# Fitting a nanobody to the ricin B-type lectin domain of lymphocyte antigen 75

This site on the ricin B-type lectin domain of human lymphocyte antigen 75 posed a mixed chemical problem. It offered a largely polar loop with exposed backbone, a nonpolar patch of aliphatic side chains and a tryptophan, and basic residues nearby. A binder had to cover the greasy surface while replacing the hydrogen bonds that polar groups lose when water is pushed out.

Target sequence: NDPFTIVHGNTGKCIKPVYGWIVADDCDETEDKLWKWVSQHRLFHLHSQKCLGLDITKSVNELRMFSCDSSAMLWWKCEHHSLYGAARYRLALKDGHGTAISNASDVWKKGGSEESLCDQPYHE

Starting nanobody (VHH): QLQLVESGGGLVQAGGSMRLSCAASRNFGIILMGWHRQAPGKQRELVAKISDESIYYADSVKGRFTISRDNTKNTVYLQMNSLKVEDTAVYYCAAFTDGSVDYYWGQGTQVTVSS

A model of the two together, with the target as the first chain:
Amino acid sequence: NDPFTIVHGNTGKCIKPVYGWIVADDCDETEDKLWKWVSQHRLFHLHSQKCLGLDITKSVNELRMFSCDSSAMLWWKCEHHSLYGAARYRLALKDGHGTAISNASDVWKKGGSEESLCDQPYHE
Amino acid sequence: QLQLVESGGGLVQAGGSMRLSCAASRNFGIILMGWHRQAPGKQRELVAKISDESIYYADSVKGRFTISRDNTKNTVYLQMNSLKVEDTAVYYCAAFTDGSVDYYWGQGTQVTVSS
């Protein structure tokens, strides 16, 4: 379960959190761009030691970093190059910022590896 | 398992009003309820949602529709005023719980607005 970058296939950029919000940046393997799958479908960010989450209780859905406590809002599933979060909103980039919308066509890849991003080490 | 039962749909003249209701089978664990709609040939779209934190309305219904809830009965309502032909759709109640990663959906209720 080696750390990996999460690459936006449409732009070739990698995502990282900046002040808890998700942005796209040039890809490299610095810790601020490294992620791991952890149990309960969570995407763990090495540098911040936090998990990616989607808070759908706000008037506008908030894609940001959370403490890795258990929550359905920290749930992510990868299918056919798409990343689905809470209520099956799909991870997307808009103007270089991470968001989640119901009809995104964004393609997501694991960087620096022949493994698919959808190869999760935990099955639930 | 959570079950959602919608009521209140039907036929209404443009400019008229209609109220939809959705009752949930359980009262605990629900953190968000809302209404989506699907017009013929279109994708399902979010109309309104309500949580302890906030209320949201799609731009196309803002000012005309009001979502509200009765937490003692785990029931959500959608008051639809100034209805337009474009509001014609199957309306689906949705709930998101702390114990599930997907929405629970109702069966849908048809709303038809005639000119």

All structures and binding outcomes here were computed predictions, with nothing measured at the bench. Numbering runs sequentially along each chain and follows no antibody scheme. Residues belong to the binder unless marked as the target's, and each variant was built on and compared with the baseline, meaning the best design up to that point.

In the starting model, CDR2 lay along the target loop from I56 to S59, and L32 in CDR1 touched target I56. CDR3 reached target A72, W75 and the stretch from A86 to R88.

## CDR3 and the nonpolar patch

Adding F96->M/Y103->N was predicted to make binding far weaker. In the baseline, the F96 ring sat against target I56, A72, A86 and A87, and Y103 also covered target A87. With a flexible thioether and a small amide replacing these CDR3 rings, the binder could not be placed reliably. Lost nonpolar coverage was a plausible cause, but neither change could be blamed individually.

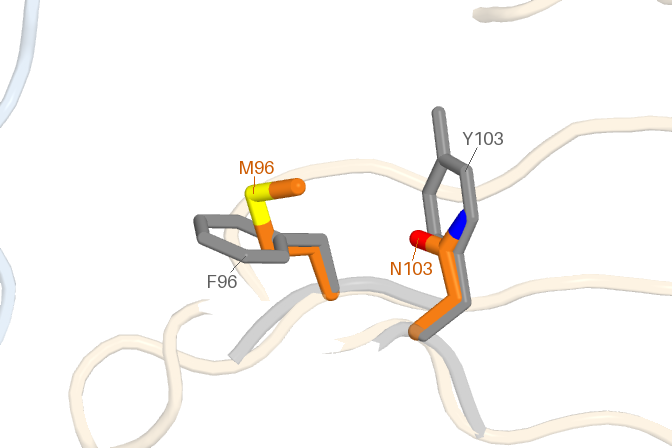
Close-up of F96->M/Y103->N with the old binder laid onto the new pose, using gray for old side chains, orange for new ones and blue for target residues whenever any are near enough to draw. Here and below, any dashes link polar atoms that lie close in one sampled model; the text goes by what most predictions agree on, which may be fewer bonds.

Against the baseline, D98->R likely lost on predicted binding. D98 in CDR3 had only grazed target S71 and A72, whereas arginine rested on S71 and hydrogen-bonded to its backbone. Elsewhere, F96 traded target A87 for M73, and CDR2 lost packing on target K58 and S59. The local gain may have come at the expense of fit across the rest of the site.

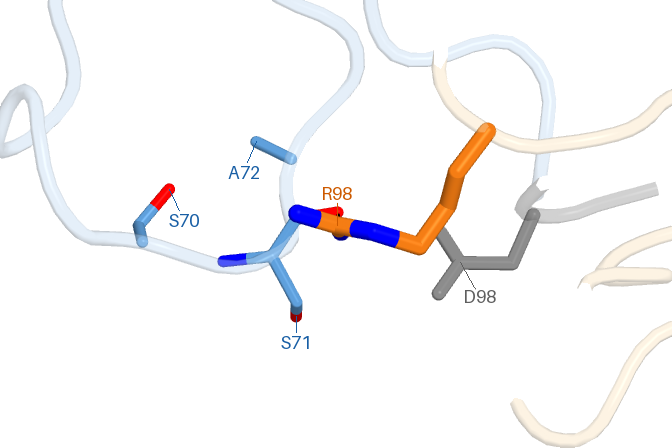
D98->R beside target S70, S71 and A72.

## The CDR2 edge and the CDR3 core

Relative to the baseline, Y56->T/D98->R probably bound better in the model, and both changes were carried forward. In CDR2, the smaller threonine kept the contact that tyrosine had made with target S59, while R98 lay against target S71. E53 gained a salt bridge to target K58, though it also approached the like charge of target D55, and K49 and S51 each gave up hydrogen bonding.

Since D98->R alone had fared worse, the comparison pointed to threonine as the helpful change, at least alongside R98. A compact side chain may have let CDR2 settle more comfortably against the loop.

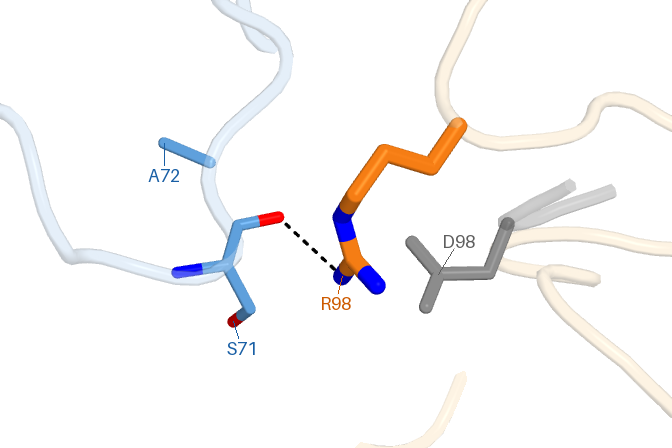
The D98->R change of Y56->T/D98->R, with target S71 and A72.

F96->L came out as affinity-enhancing in the prediction and joined the baseline. Phenylalanine had been pressing on target M73 and A86, while leucine only brushed those residues and target I56 and A87. Meanwhile, I31 and R98 gained packing on target W75, V101 lost it, and E53 left both its salt bridge and its like-charge pairing. One reading was that leucine kept the position nonpolar while freeing room for its neighbors.

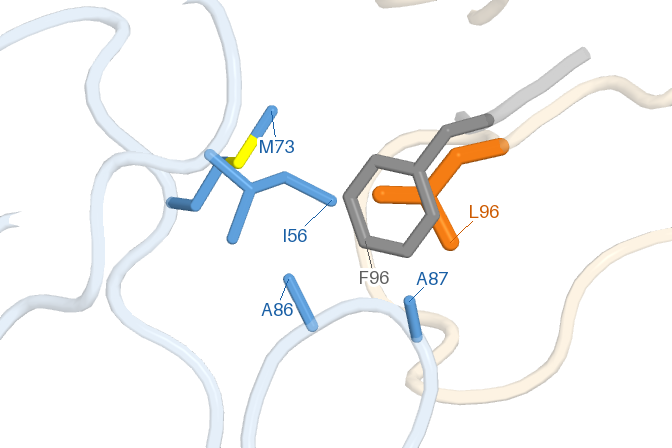
F96->L among target I56, M73, A86 and A87.

The T56->Y variant looked like a worse predicted binder than the baseline, though with some doubt. By now T56 both touched target S59 and hydrogen-bonded to the backbone of target T57, and the restored tyrosine kept only the S59 contact. Some starting contacts returned, including the bond from S51 to the target T57 backbone, but K49 lost its bond to the target K58 backbone. A short side chain again seemed better suited to this loop, and threonine stayed.

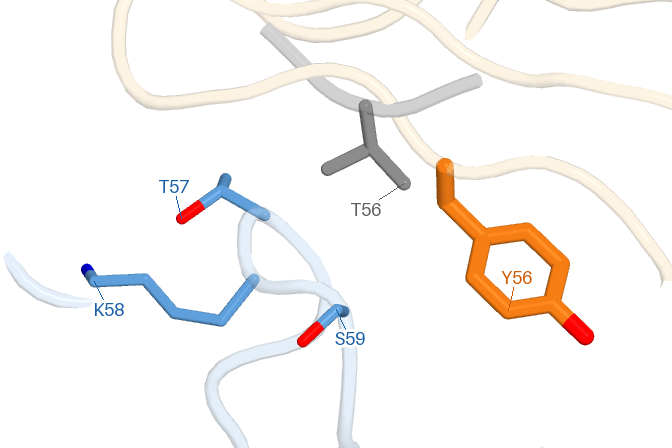
T56->Y next to target T57, K58 and S59.

## Backbone contacts of CDR2 and CDR3

Modeled next was S51->L/R98->Y, which appeared to impair binding severely. S51 in CDR2 had been tucked against target T57, and R98 had bonded to the target S71 backbone while leaning on target W75. The variant gave no trustworthy arrangement of the complex. Crowding at position 51 and loss of the arginine's hydrogen bond were both possible, and this pair could not separate them.

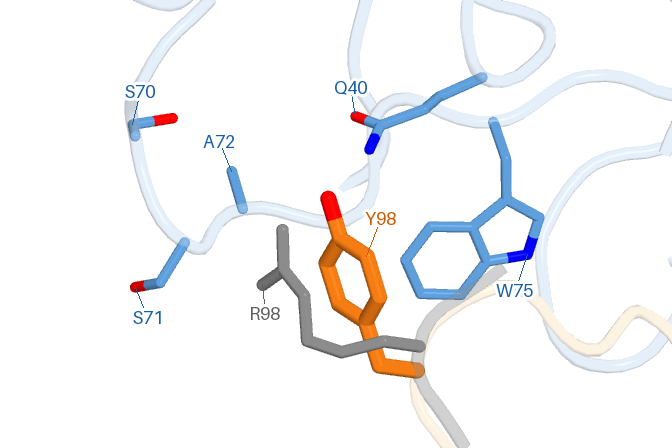
The R98->Y change of S51->L/R98->Y, with target Q40, S70, S71, A72 and W75.

Introducing K49->R/V101->E was expected to weaken binding greatly. K49 in CDR2 had donated hydrogen bonds to the backbone of target I56 and K58. V101 in CDR3 had nestled against target K77, G85 and R88, pairing its own backbone with that of target A87 and R88.

No dependable pose remained, even though glutamate might seem a natural partner for those basic residues. Burying a carboxylate may have been too costly, or the broad guanidinium may not have fitted where lysine's amine did.

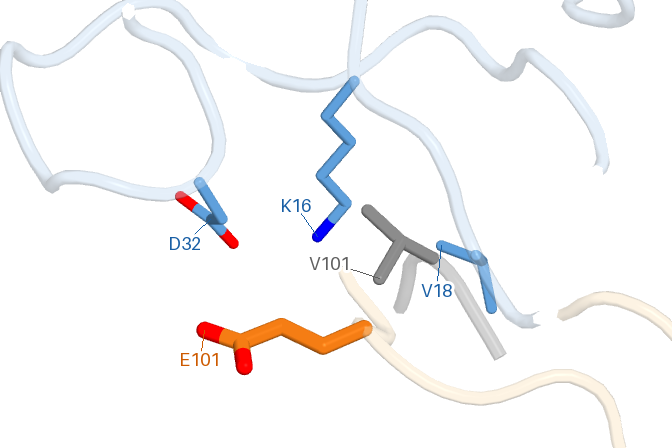
The V101->E change of K49->R/V101->E, with the old binder laid onto the new pose and target K16, V18 and D32 drawn.

Set against the baseline, V101->H likely lost on computed binding. Histidine packed against target W75 and hydrogen-bonded to it, but gave up valine's contacts with target K77, G85 and R88, keeping backbone pairing only with target A87. The pose shifted, and I31 came away from target M73 and W75. The ring apparently could not use the space that valine had filled.

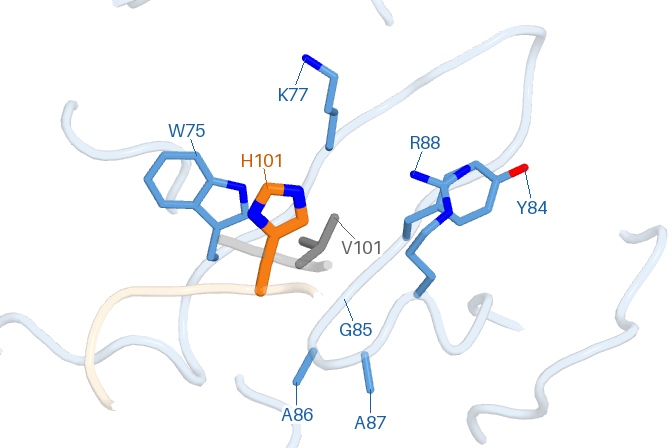
V101->H with target W75, K77 and Y84 through R88.

Compared with the baseline, S51->L alone was predicted to bind far worse. Leucine still touched target T57 and reached target M73 as well, but K49 lost its hydrogen bond to the target K58 backbone, and S54 and T56 lost theirs to the target T57 backbone. The extra bulk probably pried CDR2 out of alignment with the loop. This change could have accounted for the S51->L/R98->Y result by itself, leaving the tyrosine's effect unknown.

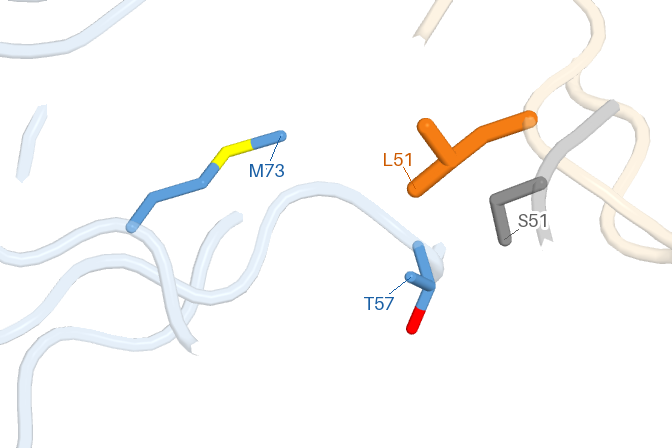
S51->L beside target T57 and M73.

## Around the target's W75 and R88

R98->V was computed to be roughly affinity-neutral, so arginine stayed. Valine kept contact with target W75 but could not supply the hydrogen bond to the target S71 backbone. L96 gained packing on target I56, and V101 on target W75 and W76, while T56 and S100 lost hydrogen bonds. These shifts may have balanced out, and a positive charge at position 98 did not appear essential.

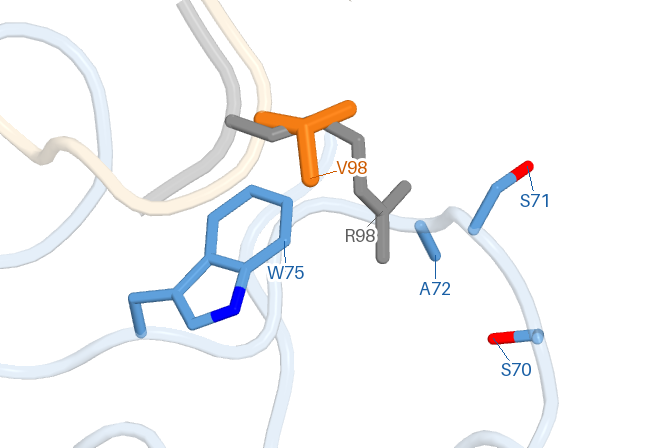
R98->V with target S70, S71, A72 and W75.

The K49->L/D102->F variant looked like a far worse binder in the prediction. Leucine had no amine to offer the backbone of target I56 and K58, and phenylalanine could not replace the salt bridge from D102 in CDR3 to target R88. The model found no convincing placement. Either loss could have left polar target groups without partners, but their separate costs were unresolved.

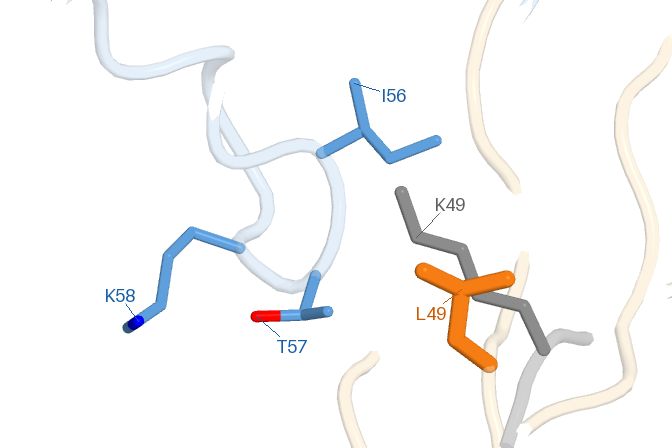
The K49->L change of K49->L/D102->F, with target I56, T57 and K58.

When G99->M was modeled, it appeared to leave binding about the same, and it was not kept. This CDR3 glycine had scarcely reached target W75. Methionine lay against the indole, but I31 and R98 lost their contacts with it, and R98 also lost its bond to the target S71 backbone. The new side chain seemed mostly to take over surface that was already covered.

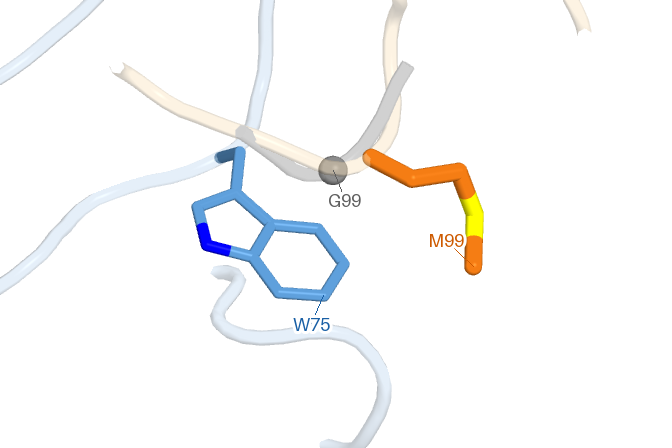
G99->M next to target W75.

Adding S100->I was predicted to tighten binding, and this variant became the baseline. Serine and isoleucine made the same hydrogen bond from the CDR3 backbone to target W75, and the only new contact was between L96 and target I56. The contacts explained little here, although a beta-branched residue might have steadied the loop in a useful shape.

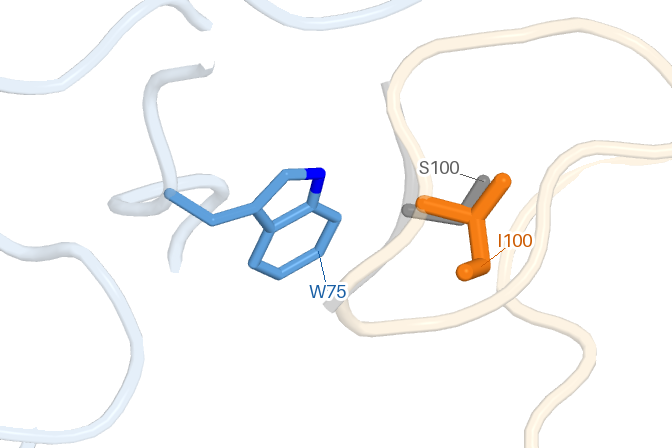
S100->I next to target W75.

Against this baseline, V101->Y likely lost heavily on modeled binding. Valine had still been packed against target K77, G85 and R88, with its backbone paired to target A87 and R88. With tyrosine, the complex could not be modeled with confidence. As with histidine, a ring may have been too large for a spot where the two backbones ran so close.

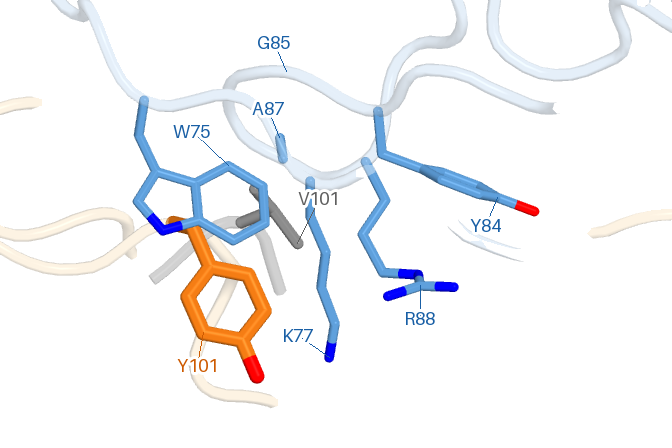
V101->Y with target W75, K77, Y84, G85, A87 and R88.

Relative to the baseline, V101->Q probably bound far worse, by the same calculations. No reliable pose emerged to replace valine's packing and backbone pairing. Glutamine is neutral and flexible, so neither charge nor ring bulk alone could explain the pattern at this position. Every replacement tried was longer and more polar than valine and lacked its beta branch, which tends to favor an extended backbone.

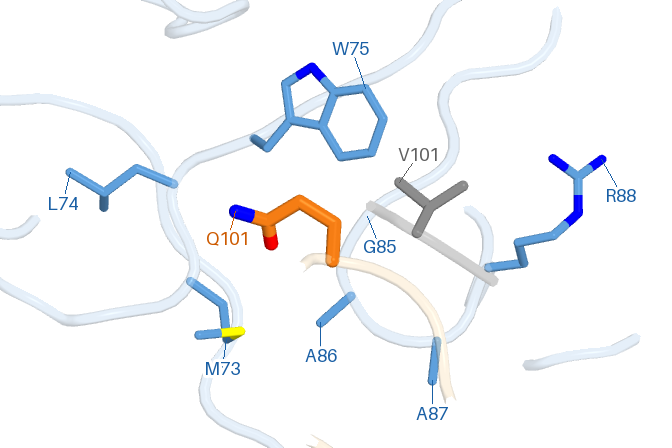
V101->Q with target M73 through W75 and G85 through R88.

## CDR1 against the target's I56

L32->F was predicted to be strongly affinity-reducing. Leucine had rested on target I56, and with phenylalanine the binder had no well-defined position. Both side chains are hydrophobic, so shape was the likelier problem: a broad, rigid ring may not have fitted beside a target residue that L96 and K49 also contacted.

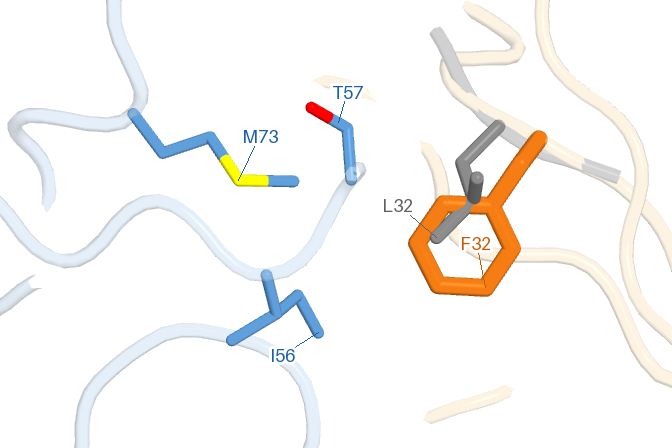
L32->F with target I56, T57 and M73.

## The interface as a whole

The best design carried Y56->T/F96->L/D98->R/S100->I. It was predicted to bind far better than the starting nanobody, with moderate confidence in the modeled interface.

Final sequence: QLQLVESGGGLVQAGGSMRLSCAASRNFGIILMGWHRQAPGKQRELVAKISDESITYADSVKGRFTISRDNTKNTVYLQMNSLKVEDTAVYYCAALTRGIVDYYWGQGTQVTVSS

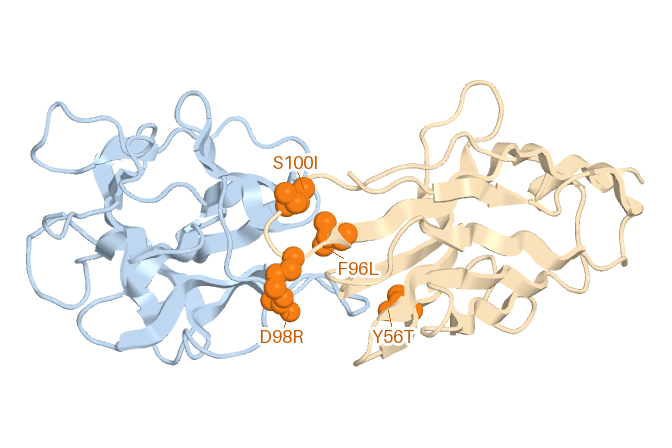
The whole final complex, with the target in pale blue, the binder in pale orange and side chains that differ from the start as orange spheres.

Along the target loop from I56 to S59, the predictions favored a close, polar CDR2. That meant K49 and S54 hydrogen-bonding to the target backbone, a small serine at 51, and probably threonine over tyrosine at 56. Over the target's I56, M73 and W75, they favored moderately sized aliphatic residues, with leucine preferred to phenylalanine at both 32 and 96, and I31 adding coverage.

Near target A87 and R88, the clearest preference was for compact, beta-branched V101, with isoleucine preferred to serine beside it at 100. D102 supplied a salt bridge and Y103 covered target A87, although these two, like K49, were only changed in pairs. Positions 98 and 99 were more forgiving, accepting valine and methionine respectively with little predicted effect.

The predictions argued against extra bulk at 32 or 51, longer or polar side chains at 101, and swapping the charged K49 and D102 together for hydrophobes. Overall, they favored side chains that fitted the nonpolar surface while leaving the binder close enough to hydrogen-bond with the target's backbone.